Q: The target is a group-specific protein from Bacillales, possibly one domain of it: MQNEEMDNIKIQIQKVMDLVYEKKNQREHKFLDTLLDKLKELSETVNTNSNIDELRKDSKLKGALRAYFDTNLVESYDEPLVIELDKLEVMLQQKTN

The starting binder is a nanobody: EVQLVESGGGLVQPGGSLRLSCAASGFTFSDYIMSWVRQAPGKGLEWIGRIFLTSVALYNPSLQSLVTISRDNSKNTLYLQMNSLRAEDTATYYCARFNKPRSILDYWGQGTTVTVSS

Computed backbone of the complex, before any changes:
Amino acid sequence: MQNEEMDNIKIQIQKVMDLVYEKKNQREHKFLDTLLDKLKELSETVNTNSNIDELRKDSKLKGALRAYFDTNLVESYDEPLVIELDKLEVMLQQKTN
Amino acid sequence: EVQLVESGGGLVQPGGSLRLSCAASGFTFSDYIMSWVRQAPGKGLEWIGRIFLTSVALYNPSLQSLVTISRDNSKNTLYLQMNSLRAEDTATYYCARFNKPRSILDYWGQGTTVTVSS
């Protein structure tokens, strides 16, 4: 059901935001500021939009994991931020069955 | 219950190309990071690469120019494309599932053997 899927997206957004805040406590980096801004915009869109297809059409997180890998912030390829950002980005992609 | 079955191995000439497949069942394939690993005769395991849920892939630097990992979540299938094959690429190729909580490869296929020879 769309409502359950939207709820899962809201939870995942907050999880990624918490991890970004943890990184920001350790290091200053423009990527983290940009990612956090995109996550906040996405969170607002989710709270005001009940249509998951419209959310996926306008997602601003496309390519975020690849962009993260291009920074010097990555501690490991299985660190929490990598894992949870990967999950969020795929949740925001258009589904194939 | 969890099953990974590799296929597409065989004899190929030097300079040739080969695409290996890994059919997954018994779990929600699209929720898992997946890896390819190989073992040459008499050698240890060599990590080839991993592919994330988004299909972003990371590779062993020594193999990066020769291999491409992809996935098709609608078919529960992981792929390994290999190009410009050399005799040293002769090995058994395994697909494996990444266990996030344990940070290990927890289920492996039986492997498919690739032999590069004239």
């Amino acid at each position: 059901m769309q409502n359950e899927e939207m709820d899962n997206i809201k939870i995942q957004i907050q999880k990624v935001m918490d991890l970004v805040y943890e990184k920001k406590n350790q290091r200053e980096h423009k990527f983290l500021d940009t990612l956090l801004d995109k996550l906040k915009e996405l969170s607002e869109t989710v709270n005001t939009n009940s249509n998951i297809d419209e959310l996926r059409k306008d997602s601003k997180l496309k390519g975020a994991l690849r962009a993260y890998f291009d920074t010097n912030l990555v501690e490991s390829y299985d660190e929490p931020l990598v894992i949870e950002l990967d999950k969020l980005e795929v949740m925001l992609q258009q589904k194939t069955n | 219950e969890v099953q990974l079955v590799e296929s597409g191995g065989g004899l190929v000439q030097p300079g040739g190309s080969l695409r290996l497949s890994c059919a997954a069942s018994g779990f929600t394939f699209s929720d898992y990071i997946m890896s390819w690993v190989r073992q040459a005769p008499g050698k240890g395991l060599e990590w080839i690469g991993r592919i994330f849920l988004t299909s972003v892939a990371l590779y062993n630097p020594s193999l990066q120019s020769l291999v491409t990992i992809s996935r098709d979540n609608s078919k529960n299938t992981l792929y390994l494309q290999m190009n410009s094959l050399r005799a040293e690429d002769t090995a058994t190729y395994y697909c494996a599932r990444f266990n996030k909580p344990r940070s290990i490869l927890d289920y492996w296929g039986q492997g498919t053997t690739v032999t590069v020879s004239s």

Where do they meet?

A: The site comprises target helix residues L65, R66, F69, V82, I83, D86, K87, E89 and V90, with Y77, D78 and Q93 in loops. Numbering runs sequentially along each chain, without an antibody scheme. All structures and binding changes here are computational predictions, not observations. Each variant is compared with the template, the best design up to that point.

Q: What does the binder mutation I33F do in CDR1?

A: Predicted binding is reduced. I33 only grazes target I83 and D86, and with phenylalanine the binder cannot be placed reliably. Light contact need not mean there is room for a ring, though crowding is only a guess.

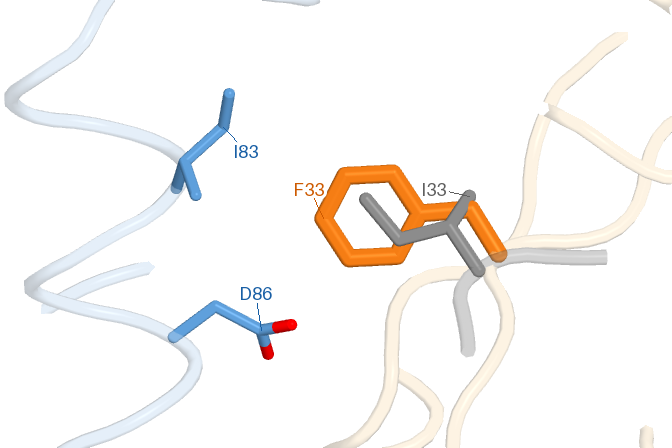
I33F beside target I83 and D86, with the old side chain gray, the new one orange and target residues blue. Only one of the repeated predictions is pictured each time, with dashes for its possible hydrogen bonds; the discussion ignores those that don't recur across predictions.

Q: What about V56S, in CDR2?

A: The predicted effect is negative. V56 rests against target L65, R66 and F69, which offer a largely nonpolar surface if the arginine's carbon chain is included. The variant's placement is uncertain, but a small, polar serine probably covers that surface poorly.

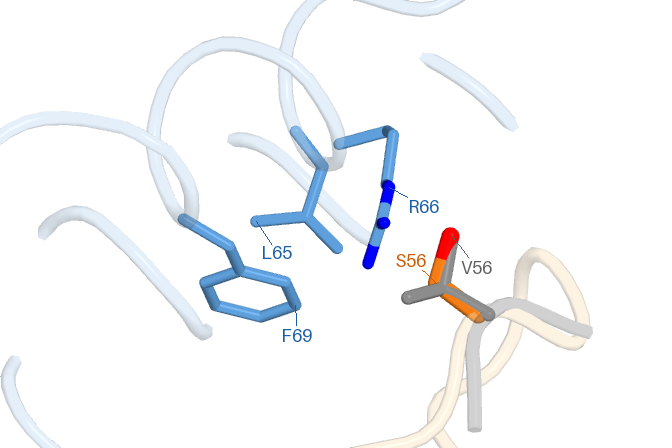
V56S with target L65, R66 and F69.

Q: And T54R, in the same loop?

A: It reduces predicted binding. T54 hydrogen-bonds to target D86 through both backbone and side chain, and also touches E89 and V90. Arginine might seem suited to those acidic neighbors, yet it yields no dependable bound structure. Its long side chain probably cannot reproduce the short-range bond of threonine's hydroxyl.

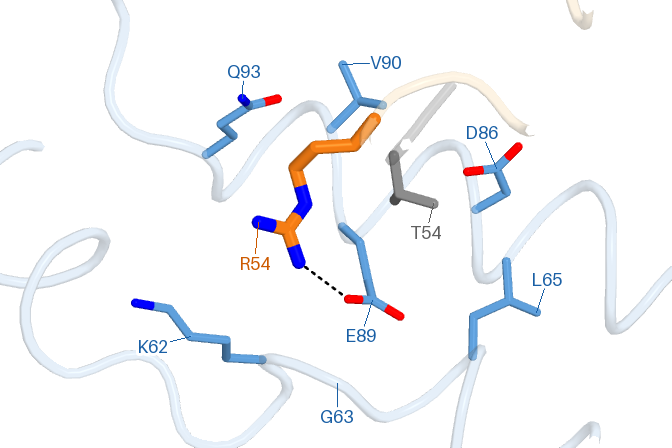
T54R among target K62, G63, L65, D86, E89, V90 and Q93.

Q: How does F52H fare?

A: Predicted binding is reduced. In CDR2, F52 nestles among target L65, F69, V82 and D86. Histidine keeps a ring, but a smaller, more polar one that likely suits this mostly hydrophobic patch less well. Its own contacts are uncertain.

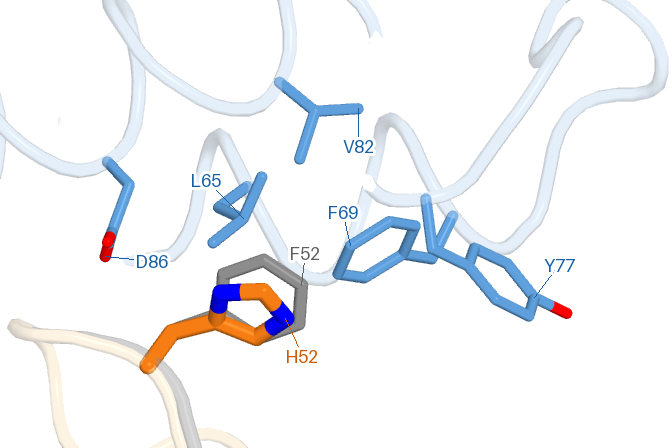
F52H overlaid on the template's pose, with target L65, F69, Y77, V82 and D86.

Q: Next door, what happens with L53I?

A: The mutation has a negative predicted effect. L53 lies against target D86 and V90, and its backbone hydrogen-bonds to D86. Isoleucine is the same size but branches nearer the backbone, which might disturb that fit. There is no trustworthy structure to confirm this.

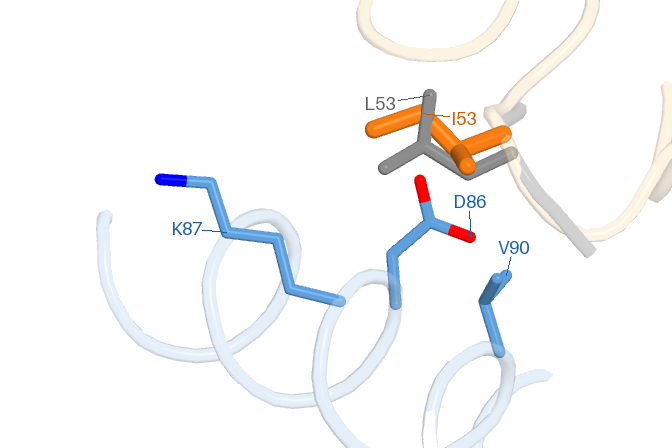
L53I beside target D86, K87 and V90.

Q: What does F52I give?

A: Reduced predicted binding, with no clear binding orientation. Isoleucine keeps the position nonpolar, so hydrophobicity alone seems insufficient. The broad face of phenylalanine may be needed to span target L65, F69 and V82.

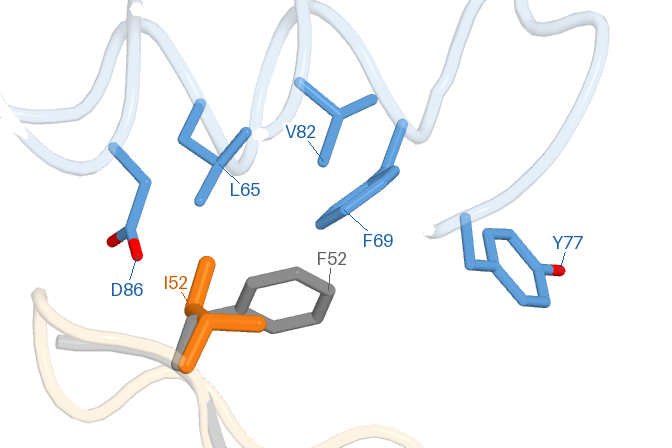
F52I superimposed on the template's pose, near target L65, F69, Y77, V82 and D86.

Q: How about L53N?

A: Its predicted effect is negative. Asparagine roughly shares leucine's outline but ends in a polar amide. The new geometry is unsettled, though losing nonpolar contact with target V90 is a plausible cost.

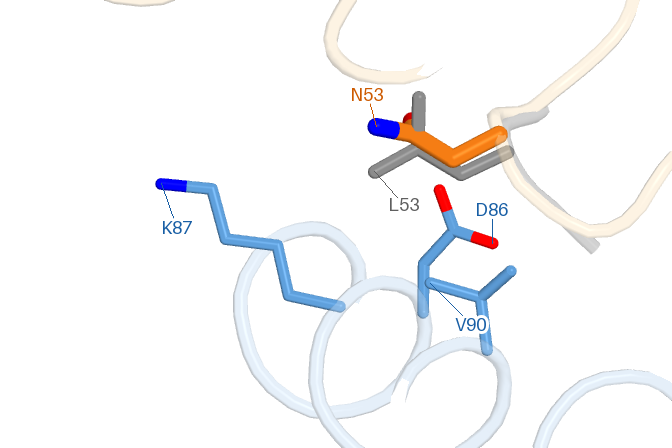
L53N overlaid on the template's pose, with target D86, K87 and V90.

Q: And F52V?

A: Predicted binding is reduced, and the complex cannot be modelled with confidence. Valine would presumably leave empty much of the space that phenylalanine fills between target L65, F69 and V82.

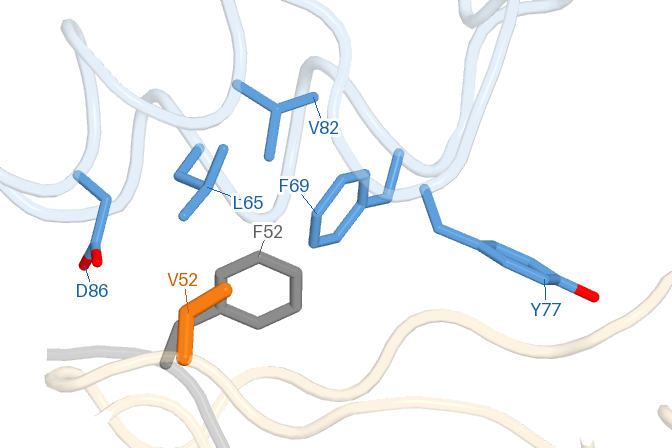
F52V among target L65, F69, Y77, V82 and D86.

Q: What comes of L53R?

A: This mutation reduces predicted binding. Arginine could in principle pair with target D86, but no reliable arrangement emerges. It may sacrifice leucine's fit against target V90 while bringing positive charge near K87. The starting design is still the template.

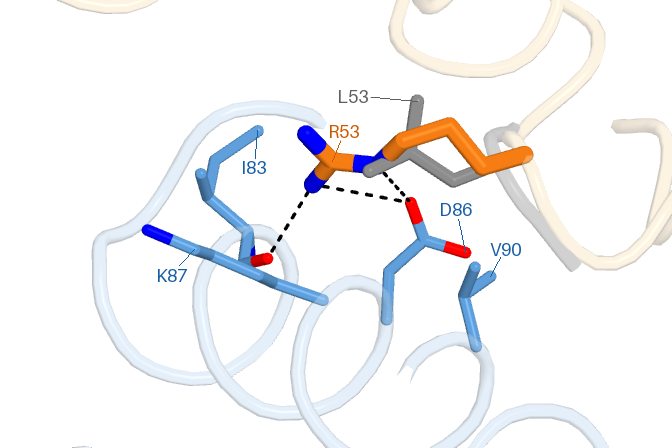
L53R with target I83, D86, K87 and V90.

Q: What does V56F do?

A: Predicted binding is improved, and this variant becomes the template. F56 touches the same target residues as valine, L65, R66 and F69, but its ring probably covers them more fully. Together with the serine result, this suggests that the position rewards nonpolar surface. Elsewhere, binder framework residue W47 gains contact with target Y77, which may contribute.

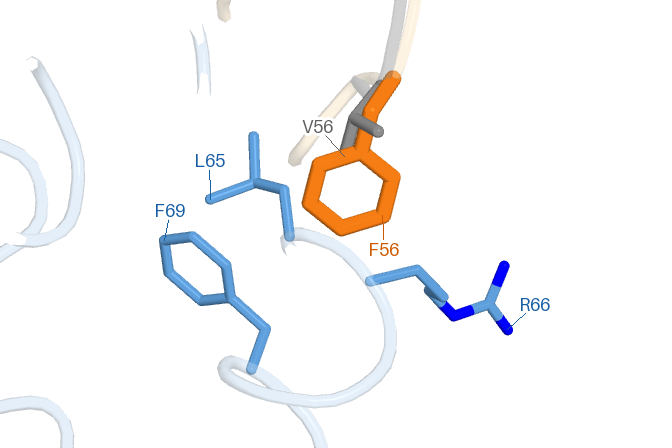
V56F beside target L65, R66 and F69.

Q: With F56 carried forward, how does L58M compare?

A: The predicted effect is negative. Leucine and methionine at this CDR2 position both lean on target F69 and Y77. Binder K100 also gains a salt bridge to target E84 and is no longer close to the like charge of K87. Those changes look favorable, so the contacts do not explain the result.

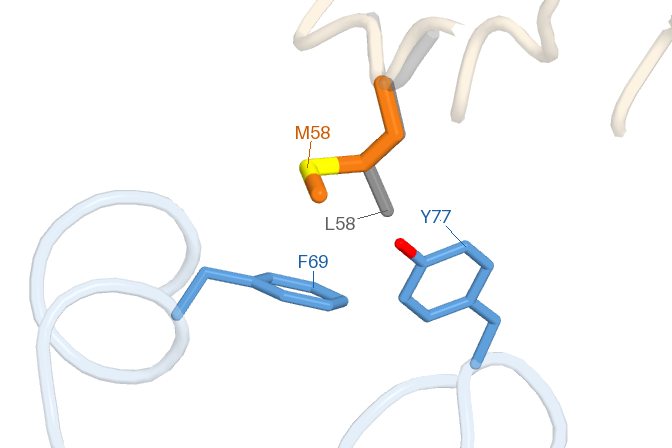
L58M with target F69 and Y77.

Q: And L58Y?

A: Tyrosine reduces predicted binding. It meets target F69 and Y77 just as leucine does, adding bulk without a new partner. The ring may fit awkwardly there, since aromatic neighbors do not guarantee good stacking.

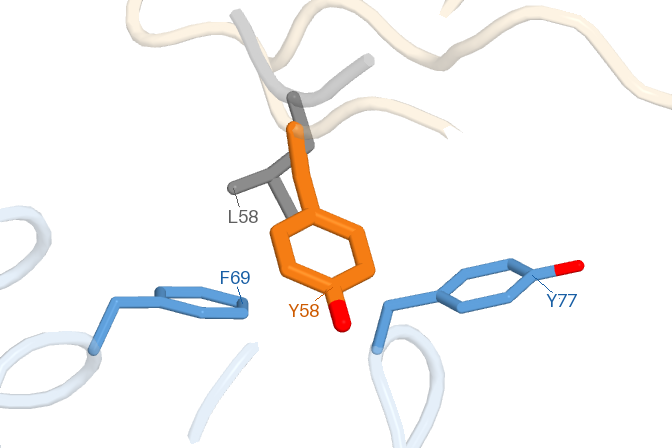
L58Y beside target F69 and Y77.

Q: What is the effect of F52Y?

A: Predicted binding is reduced. Tyrosine retains the contacts with target L65, F69, V82 and D86, and adds a hydrogen bond to the backbone of Y77. However, binder R50 loses its salt bridge to target D78. That loss, or the cost of taking a hydroxyl out of water, may outweigh the added bond.

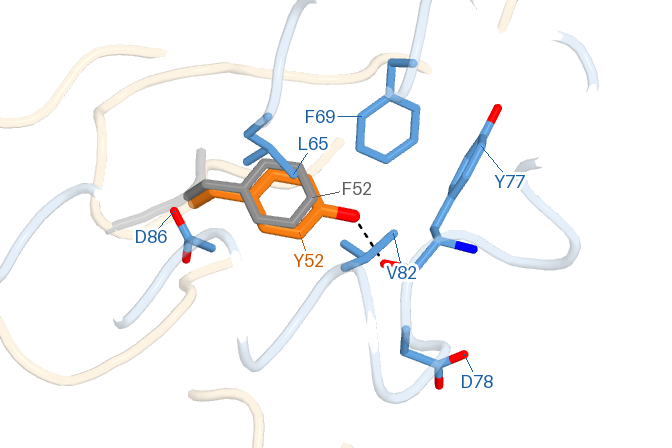
F52Y among target L65, F69, Y77, D78, V82 and D86.

Q: How does L53D turn out?

A: The predicted effect is strongly negative. In this template, L53 touches target D86, K87 and V90 and keeps its backbone bond to D86. Where aspartate would sit is unclear, but it removes nonpolar surface and probably repels target D86.

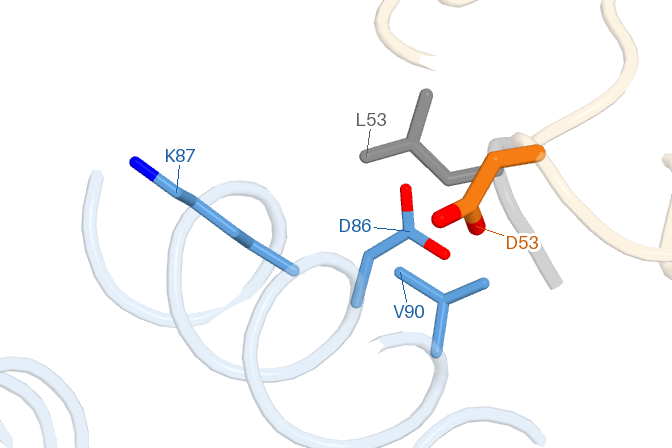
L53D superimposed on the template's pose, near target D86, K87 and V90.

Q: What about L53I, now on the F56 template?

A: Predicted binding is greatly reduced, again with no dependable placement. Isoleucine has now lost to leucine in both backgrounds, suggesting that the surface formed by target D86, K87 and V90 is sensitive to shape as well as polarity.

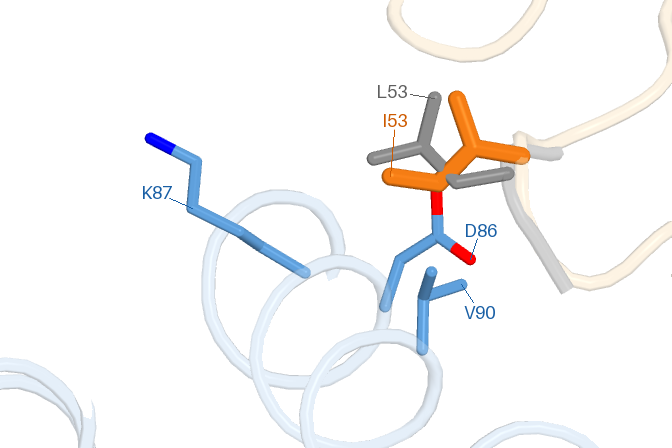
L53I with target D86, K87 and V90.

Q: And L58V?

A: It improves predicted binding, so V58 joins F56 in the template. Valine keeps leucine's contacts with target F69 and Y77, leaving no obvious explanation in the contacts alone. Since methionine and tyrosine both fare worse than leucine, a compact side chain may settle more easily against these rings.

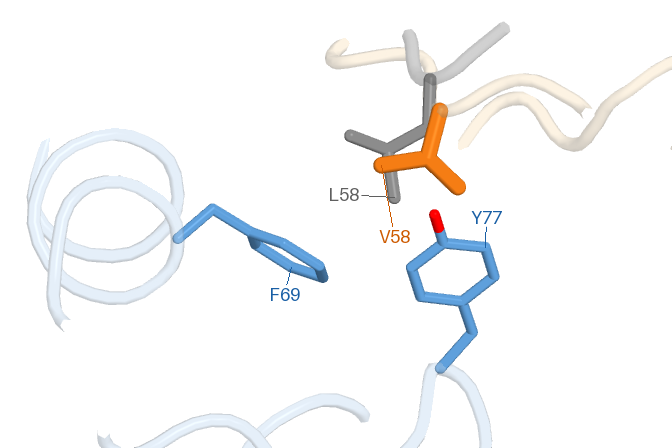
L58V near target F69 and Y77.

Q: In CDR3, what does F98I do?

A: Predicted binding is essentially unchanged, and the template keeps F98. Phenylalanine rests against target D78, whereas isoleucine has no persistent partner. Binder S103 gains a hydrogen bond to target D78, binder R50 trades its hydrogen bond to target Y77 for packing against it, and binder K100 loses contact with target I83. These gains and losses may roughly cancel.

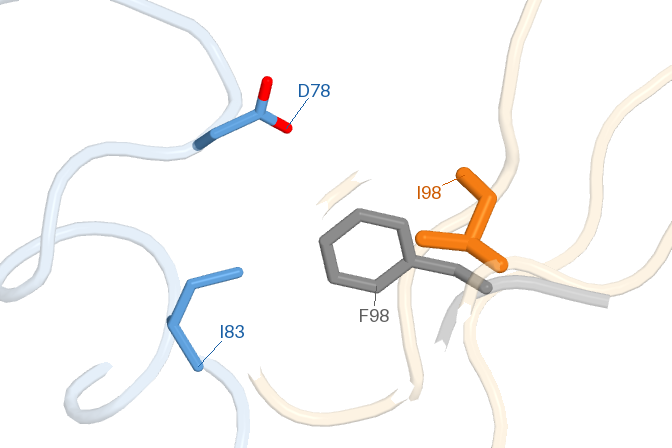
F98I with target D78 and I83.

Q: What about K100A, also in CDR3?

A: Predicted binding is greatly improved, and the mutation is kept. Alanine touches target I83 as lysine does, and binder R50 gains packing against target Y77. Lysine lies near the positive target K87 in the starting design, though that is not evident in the V58 template, so relief of repulsion is a tentative explanation. Alanine may also make its contact without the cost of confining a long, charged side chain.

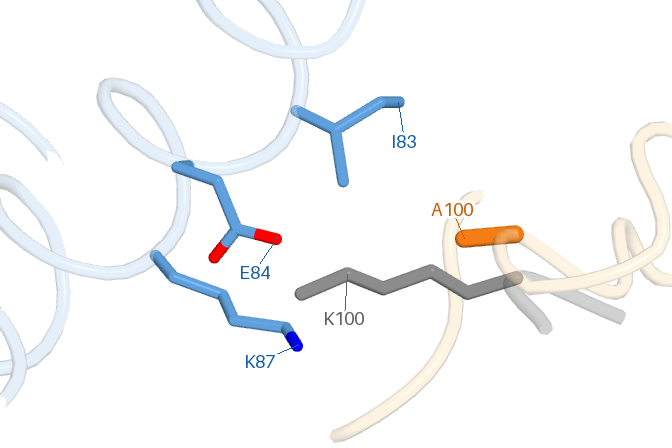
K100A beside target I83, E84 and K87.

Q: Which design ranks best overall?

A: The variant combining V56F, L58V and K100A: EVQLVESGGGLVQPGGSLRLSCAASGFTFSDYIMSWVRQAPGKGLEWIGRIFLTSFAVYNPSLQSLVTISRDNSKNTLYLQMNSLRAEDTATYYCARFNAPRSILDYWGQGTTVTVSS

Its predicted binding is greatly improved over the starting design, and its interface is modelled with confidence.

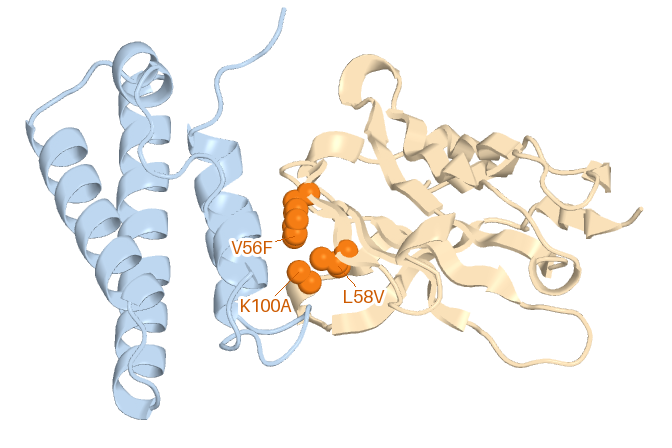
The whole final complex, with the target pale blue, the binder pale orange and the side chains changed by V56F, L58V and K100A as orange spheres.

Q: What does this target want from a binder?

A: The predictions favor an interface carried mainly by CDR2. Binder F52 and F56 supply nonpolar rings for the patch around target L65 and F69. Binder L53 and T54 hold target D86 through backbone hydrogen bonds and the threonine hydroxyl, while covering V90. Binder R50 bonds to the backbone of target Y77 and forms a salt bridge with D78, and binder W47 also contacts Y77, although neither binder position is tested by mutation. Small nonpolar side chains are favored at binder positions 58 and 100, while 98 accepts phenylalanine or isoleucine.

On the binder, the predictions argue against phenylalanine at 33, smaller or more polar residues at 52, isoleucine or polar and charged residues at 53, arginine at 54, serine at 56, long or bulky side chains at 58, and lysine at 100.